Editing a minibinder against a HAD family hydrolase

The target is a HAD family hydrolase from Flavobacteriaceae, and the binder is a helical miniprotein of 78 residues.

Target sequence: MKTILVDAWNTLITKNGIDTDMVTLLDKYTNPKIIVTNANAEEQQAFGMVNLPYPLYSMNHHPDKTDPYYFESLLKAYDLKPHETIYFEHNSDAVASAASAGIKALWFDKDLRDFKKLKAFLDASLQA

Starting binder sequence: GKLTDEEEFELALFRFIKKEYRKVLVEEAEEEEKAGKKPPLLPDEDDFREFFDKMMEKLGLDADDYEEVAEKVYNNLI

The predicted pose of the binder on its target:
Amino acid sequence: MKTILVDAWNTLITKNGIDTDMVTLLDKYTNPKIIVTNANAEEQQAFGMVNLPYPLYSMNHHPDKTDPYYFESLLKAYDLKPHETIYFEHNSDAVASAASAGIKALWFDKDLRDFKKLKAFLDASLQA
Amino acid sequence: GKLTDEEEFELALFRFIKKEYRKVLVEEAEEEEKAGKKPPLLPDEDDFREFFDKMMEKLGLDADDYEEVAEKVYNNLI
């Protein structure tokens, strides 16, 4: 069973709060979910990143998600192989970072918020 | 690949702007909490852009020359 990695700011969490349509979609899958962020503990507290629907993982900006070491460390922390995870994220540099660590990743347009494309990606990727 | 002088400057600018804006966001959230208010919602791209433009002016830089830096900072902010 694969684990779903989801980006926090601009993907799952917007200026209007948690995107409840995205949570509704993700909750249709029994797969584990992990929210990934750059935010350190002070930033998480300041921005009210509490009561999130899934566990949160951060390297406290050391490094940011744009460094493949971020994803290598995440995989080790959760005892996961790259092929046991999939990812979606609004920052194309973070998508490329995860891909270089062997993780199948989808670029999610933060403005279009195409949930049909996201659902197709999840269905295709989780069938393996 | 070795970074060119321009690429090194843009990387330094990226790191500086990102660090400075993160400080502003935390300080604003702390002031709201002291006032007994709910934490503010995280700023959208327009709020960041206003900060970016003001910072470029203070540094004596033309913000239009650094649009890609602005985009990268915002996308990698938190």

The site on the target consists mostly of loops, including those bearing Trp9, Lys15, Asn38, His61, Asn91 and Lys110, together with a helical stretch running from Glu42 to Phe47. The binder meets it with its first helix, the following loop, the start of its second helix and its C-terminal end.

All structures and binding effects described here come from computation, not from laboratory measurement. Each variant is made from, and compared with, the best design so far, called the working design. Edits always refer to binder residues.

1. Carrying L42V, the binder is predicted to bind about as well as the starting design. Leu42, in the binder's loop, lies against the target's Trp9 and Phe47. The shorter valine keeps Trp9 but trades Phe47 for Ile13, Thr14 and Lys15. The exchange appears to be even, and the edit is not kept.

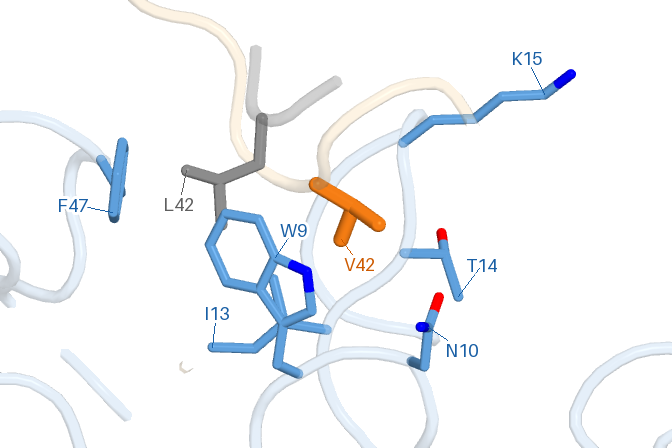
L42V near target Trp9, Ile13, Thr14, Lys15 and Phe47, with the old side chain gray, the new one orange and target residues blue. Throughout, dashed lines are the polar contacts of just the one model drawn; the text goes by what most predictions agree on, which may be fewer bonds.

2. Together, L42V and I78L leave predicted affinity about the same. At the binder's C terminus, Ile78 touches the target's Trp9, Ala39 and Phe47. Leucine retains these, reaches Glu43 and makes backbone hydrogen bonds to Thr37 and Asn38. Meanwhile, binder Asp44 loses its salt bridge to target Lys15, so gains and losses may cancel. Neither edit is kept.

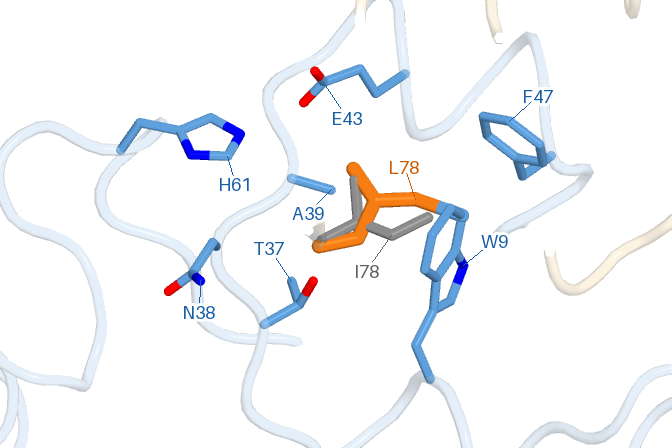
I78L with target Trp9, Thr37, Asn38, Ala39, Glu43 and Phe47.

3. Predicted binding with Y74V worsens. Tyr74, in the third helix, rests against the target's Asn10 and hydrogen-bonds to it. Valine has neither the reach nor the hydroxyl group, and it makes no lasting contact. Nearby, binder Asn76 loses side-chain hydrogen bonds to target Asn38 and Asp64, suggesting that tyrosine also steadies this end of the binder. Tyr74 stays.

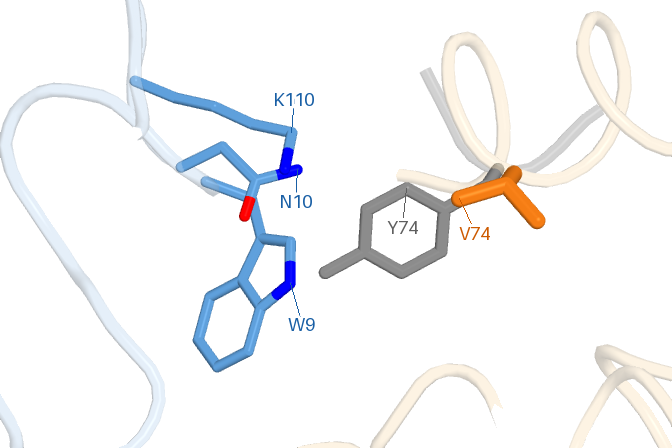
Y74V with target Trp9, Asn10 and Lys110.

4. The variant with V26L and I78F is predicted to engage the target more strongly than the working design does. In the first helix, Val26 touches only the target's Glu42, whereas leucine also reaches Glu43 and Phe47. Phe78 keeps the isoleucine's partners and adds Glu43, Met49 and the backbone hydrogen bonds seen with Leu78. Larger nonpolar side chains plausibly fill this partly aromatic surface better, and a repulsion between binder Glu30 and target Glu42 also disappears. Neither edit can be credited alone, and both enter the working design.

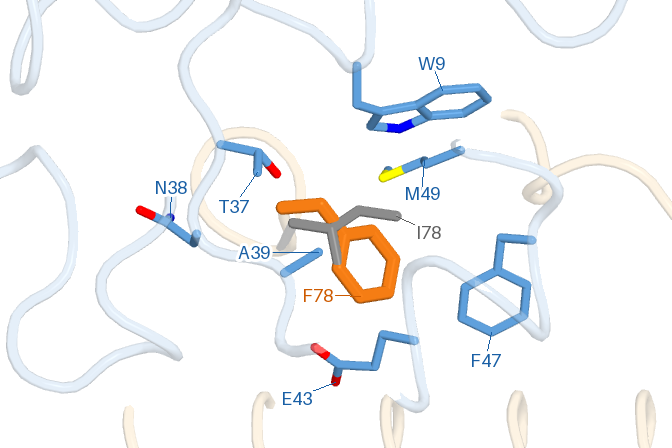
I78F with target Trp9, Ala39, Glu43, Phe47 and Met49.

5. The variant with L25M and N76W is expected to bind far less strongly. In the working design, Leu25 of the first helix touches the target's Phe47, and Asn76 of the third helix hydrogen-bonds to Asn38 through both backbone and side chain. The variant cannot be placed reliably on the target, so its contacts are unknown. Tryptophan may be too bulky for this polar spot, but methionine could share the blame. Both edits are dropped.

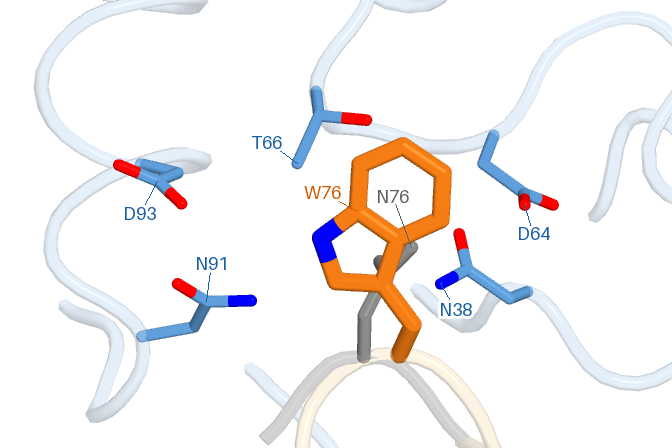
N76W with target Asn38, Asp64, Thr66, Asn91 and Asp93.

6. Carrying L25Q and N76H, the binder is predicted to bind far worse than the working design. Gln25 still touches the target's Phe47. His76, however, abandons Asn38 and hydrogen-bonds to Asn91 and Asp93. These new bonds may be a poor substitute for the old ones, although the glutamine's effect cannot be separated out. Neither edit is kept.

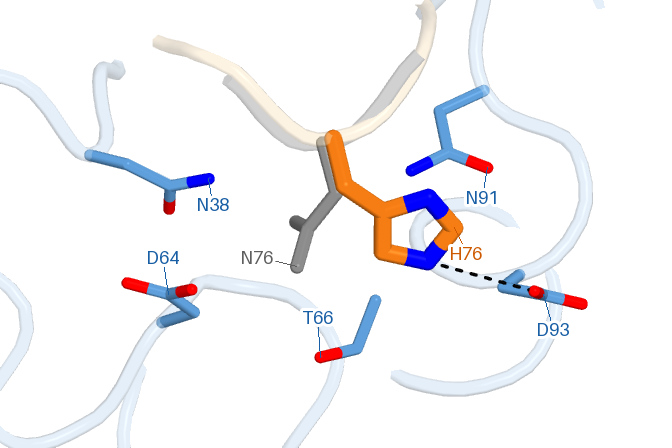
N76H with target Asn38, Asn91 and Asp93.

7. Combining D44Q and N76L sharply lowers predicted affinity. Glutamine removes the charge with which loop residue Asp44 pairs with the target's Lys15, and leucine cannot make asparagine's side-chain hydrogen bond to Asn38. Either loss could matter, but no dependable bound structure emerges to distinguish them. The working design is unchanged.

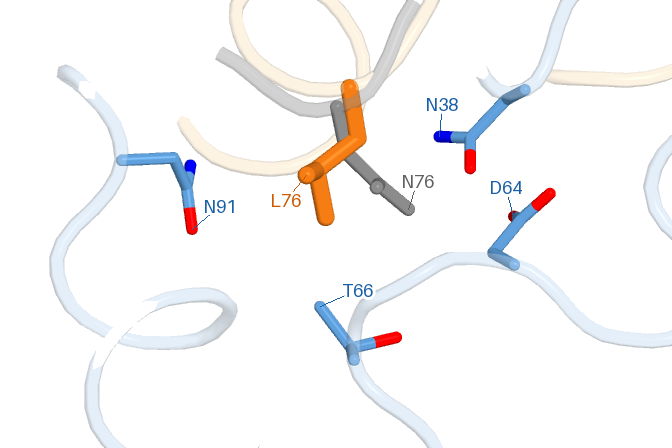
N76L with target Asn38, Asp64, Thr66 and Asn91.

8. Predicted binding with L25K and E67A improves. Lys25 touches the target's Phe47 as leucine did, and position 67, in the third helix, has no stable target contact before or after. Binder Pro43 also gains contact with Phe47. Lysine can lay its hydrocarbon stem against a ring while leaving its charge in water, and both edits make the binder less negative, which might suit the acidic residues at this site. The contacts do not settle the cause. Both edits are carried forward.

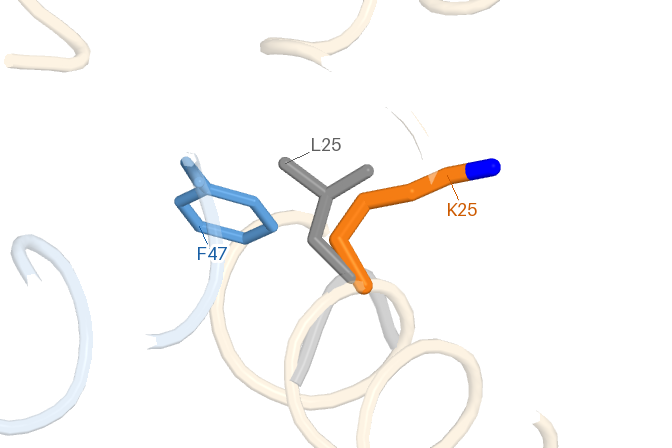
L25K beside target Phe47.

9. The E32L variant is predicted to engage the target more strongly than the working design does. Neither glutamate nor leucine at this first-helix position makes steady contact with the target, but the binder's loop shifts. Leu41 gains the target's Phe47, Leu42 trades Trp9 for Gly17, and Pro43 moves from Phe47 to Trp9. The benefit is presumably indirect, perhaps through how the helix supports the loop. E32L joins the working design.

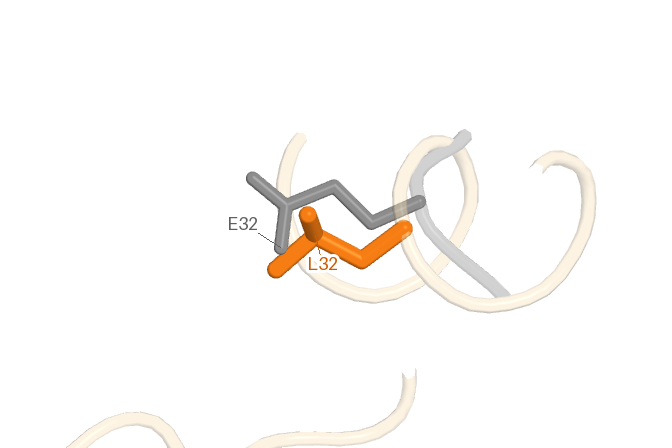
E32L, with no target residue close enough to be drawn.

10. With L42V on this newer background, the binder is expected to bind less strongly. Leu42 now lies against the target's Lys15 and Gly17, whereas valine touches Trp9, Ile13 and Thr14. Binder Leu41 loses Phe47, and Pro43 loses Asn10 and Ile13. An edit that was neutral in variant 1 thus carries a cost, probably because the loop now sits differently. Leu42 stays.

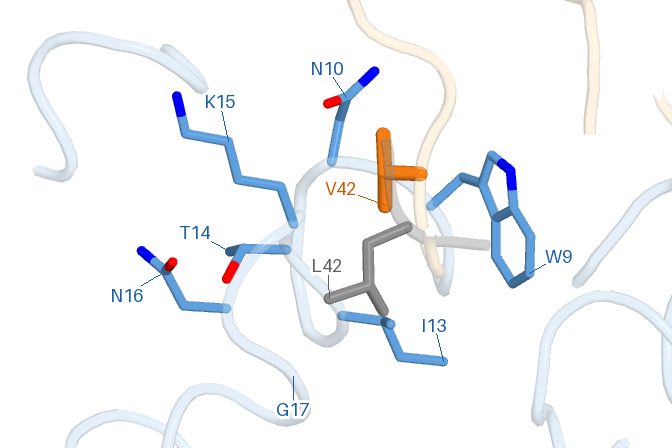
L42V with target Trp9, Ile13, Thr14, Lys15 and Gly17.

11. Carrying L41A and L42V, the binder is predicted to bind worse than the working design. Ala41 lacks leucine's contact with the target's Phe47, and Val42 touches only Trp9. Binder Pro43 picks up Phe47 but leaves Asn10, Ile13 and Thr14. Shortening both leucines seems to loosen the loop's fit, and neither edit is kept.

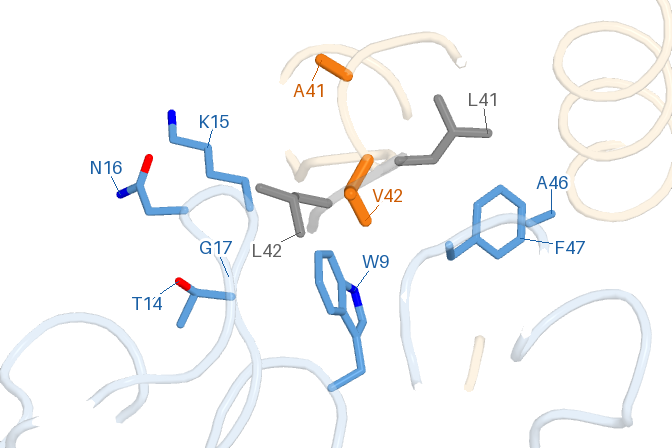
L41A and L42V with target Trp9, Lys15, Gly17 and Phe47.

12. Pairing L42V with N76S lowers predicted affinity. Val42 moves to the target's Trp9 and Ile13, and the neighboring loop residues lose the same contacts as in variant 10. Ser76 preserves the backbone hydrogen bond to Asn38, which is all that Asn76 shows in the present working design. Since L42V alone is unfavorable, serine need not be responsible. Both edits are dropped.

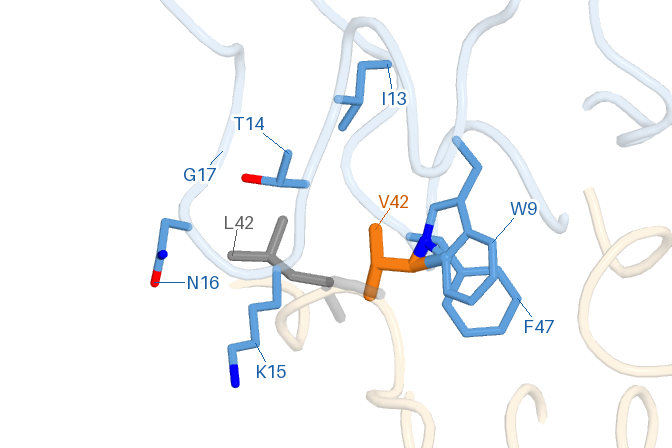
L42V with target Trp9, Ile13, Lys15 and Gly17.

13. Predicted binding with L41A alone worsens. Alanine again falls short of the target's Phe47. Binder Leu42 shifts toward Trp9 and Phe47 and leaves Gly17, while Pro43 loses Asn10 and Ile13. Leu41 therefore seems both to cover the aromatic ring and to hold its neighbors in place, and it is retained.

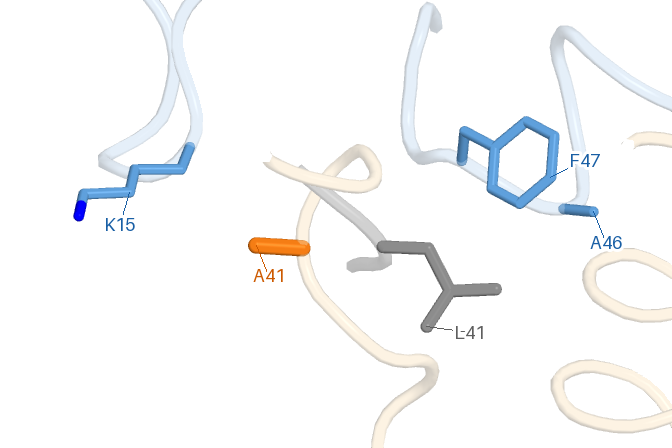
L41A with target Lys15, Ala46 and Phe47.

14. The K25L variant is predicted to engage the target far less strongly than the working design does. Both side chains touch the target's Phe47, so the direct contact does not explain the difference. In the binder's loop, Leu41 loses Phe47 and Pro43 loses Asn10. This reversal isolates position 25 and suggests that lysine contributed to the gain in variant 8, whether through its charge or its influence on the loop. Lys25 stays.

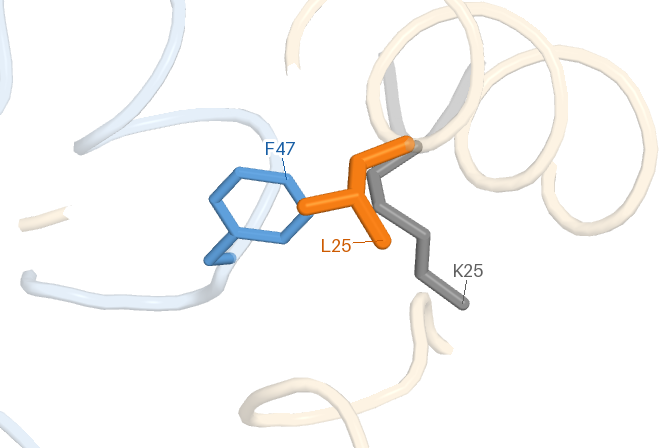
K25L beside target Phe47.

15. The variant with L42V and K72R is expected to bind less strongly. Lys72, in the third helix, only grazes the target's Asp93, whereas arginine forms a salt bridge with it. Val42 spreads over Trp9, Ile13, Thr14 and Lys15, but binder Pro43 loses Trp9, Asn10 and Ile13. The new ion pair apparently fails to offset the disturbed loop, and neither edit is kept.

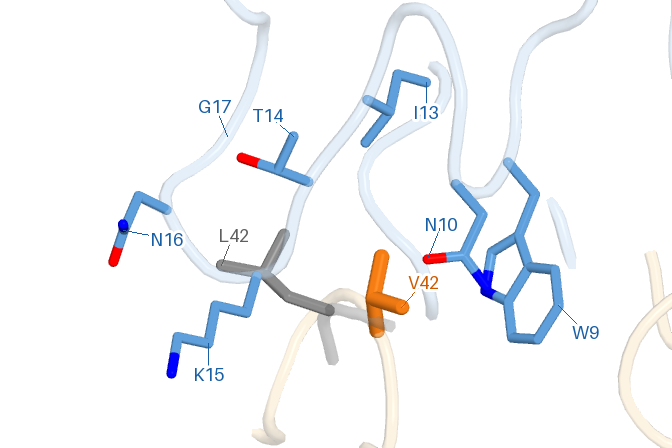
L42V with target Trp9, Asn10, Ile13, Thr14 and Lys15.

16. Carrying K72R alone, the binder is predicted to bind worse than the working design. The salt bridge to the target's Asp93 forms again, while the binder's loop loses contacts with Phe47, Gly17 and Asn10. An exposed ion pair often gains little over hydration, which may explain the lack of benefit, though it does not explain the loop's shift. Lys72 stays.

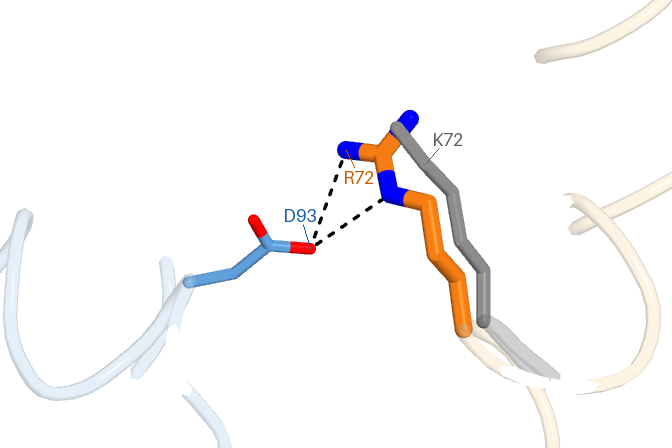
K72R beside target Asp93.

17. The charge reversal E45K lowers predicted affinity. Glu45, at the start of the second helix, forms a salt bridge with the target's Lys110, although it also lies near the like-charged Asp111. Lysine replaces that bridge with a repulsion from Lys110, the likeliest reason for the decline. The loop also shifts as in variant 16, and the edit is dropped.

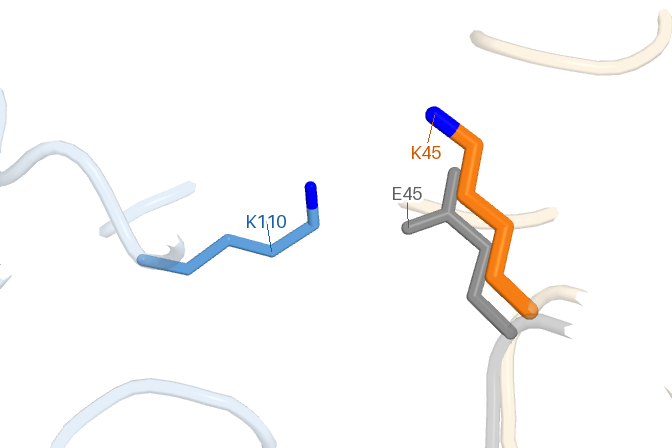
E45K beside target Lys110.

18. Predicted binding with K25L and Y66F worsens greatly. Leu25 still touches the target's Phe47, and position 66, in the third helix, stays out of steady contact with either ring. The binder's loop again loses contacts with Phe47, Gly17 and Asn10. K25L alone produces a similarly large drop, so Y66F offers no evident rescue. Neither edit is kept.

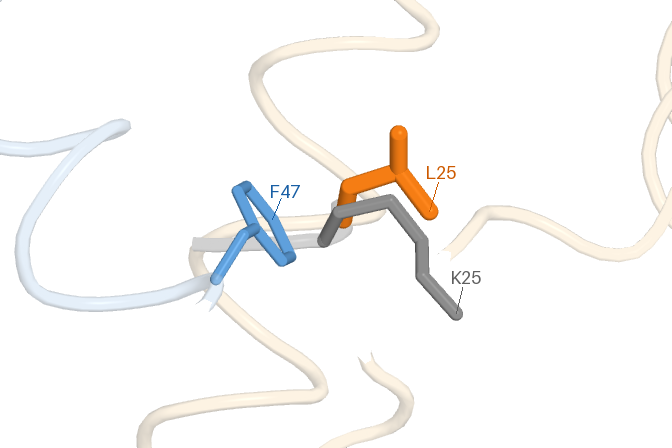
K25L next to target Phe47.

19. The variant with L42I and P43Q is predicted to engage the target less strongly than the working design does. Ile42 exchanges the target's Lys15 and Gly17 for Trp9. Pro43 nestles against Trp9, Asn10, Ile13 and Thr14, but glutamine retains only Trp9. Losing proline's compact, rigid ring may loosen the loop, although isoleucine could also contribute. Both edits are dropped.

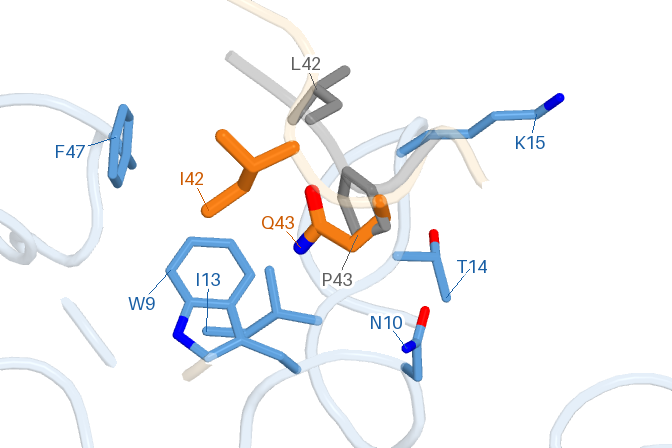
L42I and P43Q with target Trp9, Asn10, Ile13, Thr14 and Lys15, the old binder overlaid on the new pose.

The best design overall is variant 9, which carries L25K, V26L, E32L, E67A and I78F. It is predicted to bind far better than the starting design, and its interface is modelled with confidence.

Final binder sequence: GKLTDEEEFELALFRFIKKEYRKVKLEEAEELEKAGKKPPLLPDEDDFREFFDKMMEKLGLDADDYAEVAEKVYNNLF

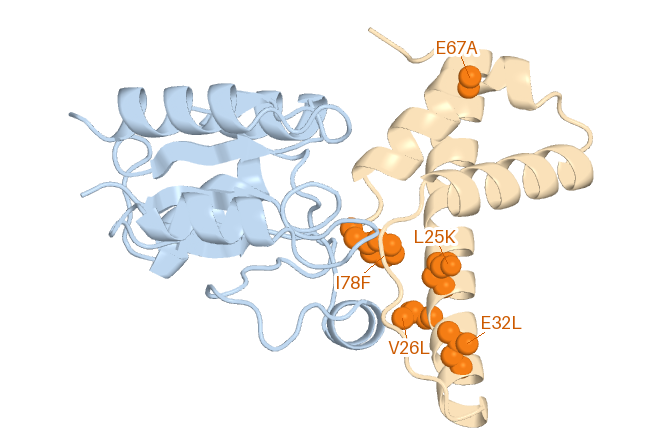
The final complex, with the target pale blue, the binder pale orange and the side chains that differ from the start as orange spheres.

Against this target, the predictions favor covering Trp9 and Phe47 with nonpolar groups. In the binder, that means leucine at 41 and phenylalanine at 78, the latter supported only jointly with leucine at 26. Lysine is strongly preferred to leucine at 25, and leucine at 32 helps from outside the interface. Leucine at 42 and proline at 43 fit the target loop running from Trp9 to Gly17.

Among the polar contacts, the predictions favor tyrosine at 74 for the target's Asn10 and an acidic residue at 45 for Lys110. The binder's Lys18 and Arg22 pair with the target's Asp64 and Glu43, and its Asn75 and Asn76 make backbone hydrogen bonds to Asn91 and Asn38, although positions 18, 22 and 75 remain untested. The changes to avoid are shortening 41, 42 or 74, placing a positive charge at 45, and adopting arginine at 72 for its salt bridge. Tryptophan, histidine and leucine at 76 also look risky, though each is tested only alongside another edit.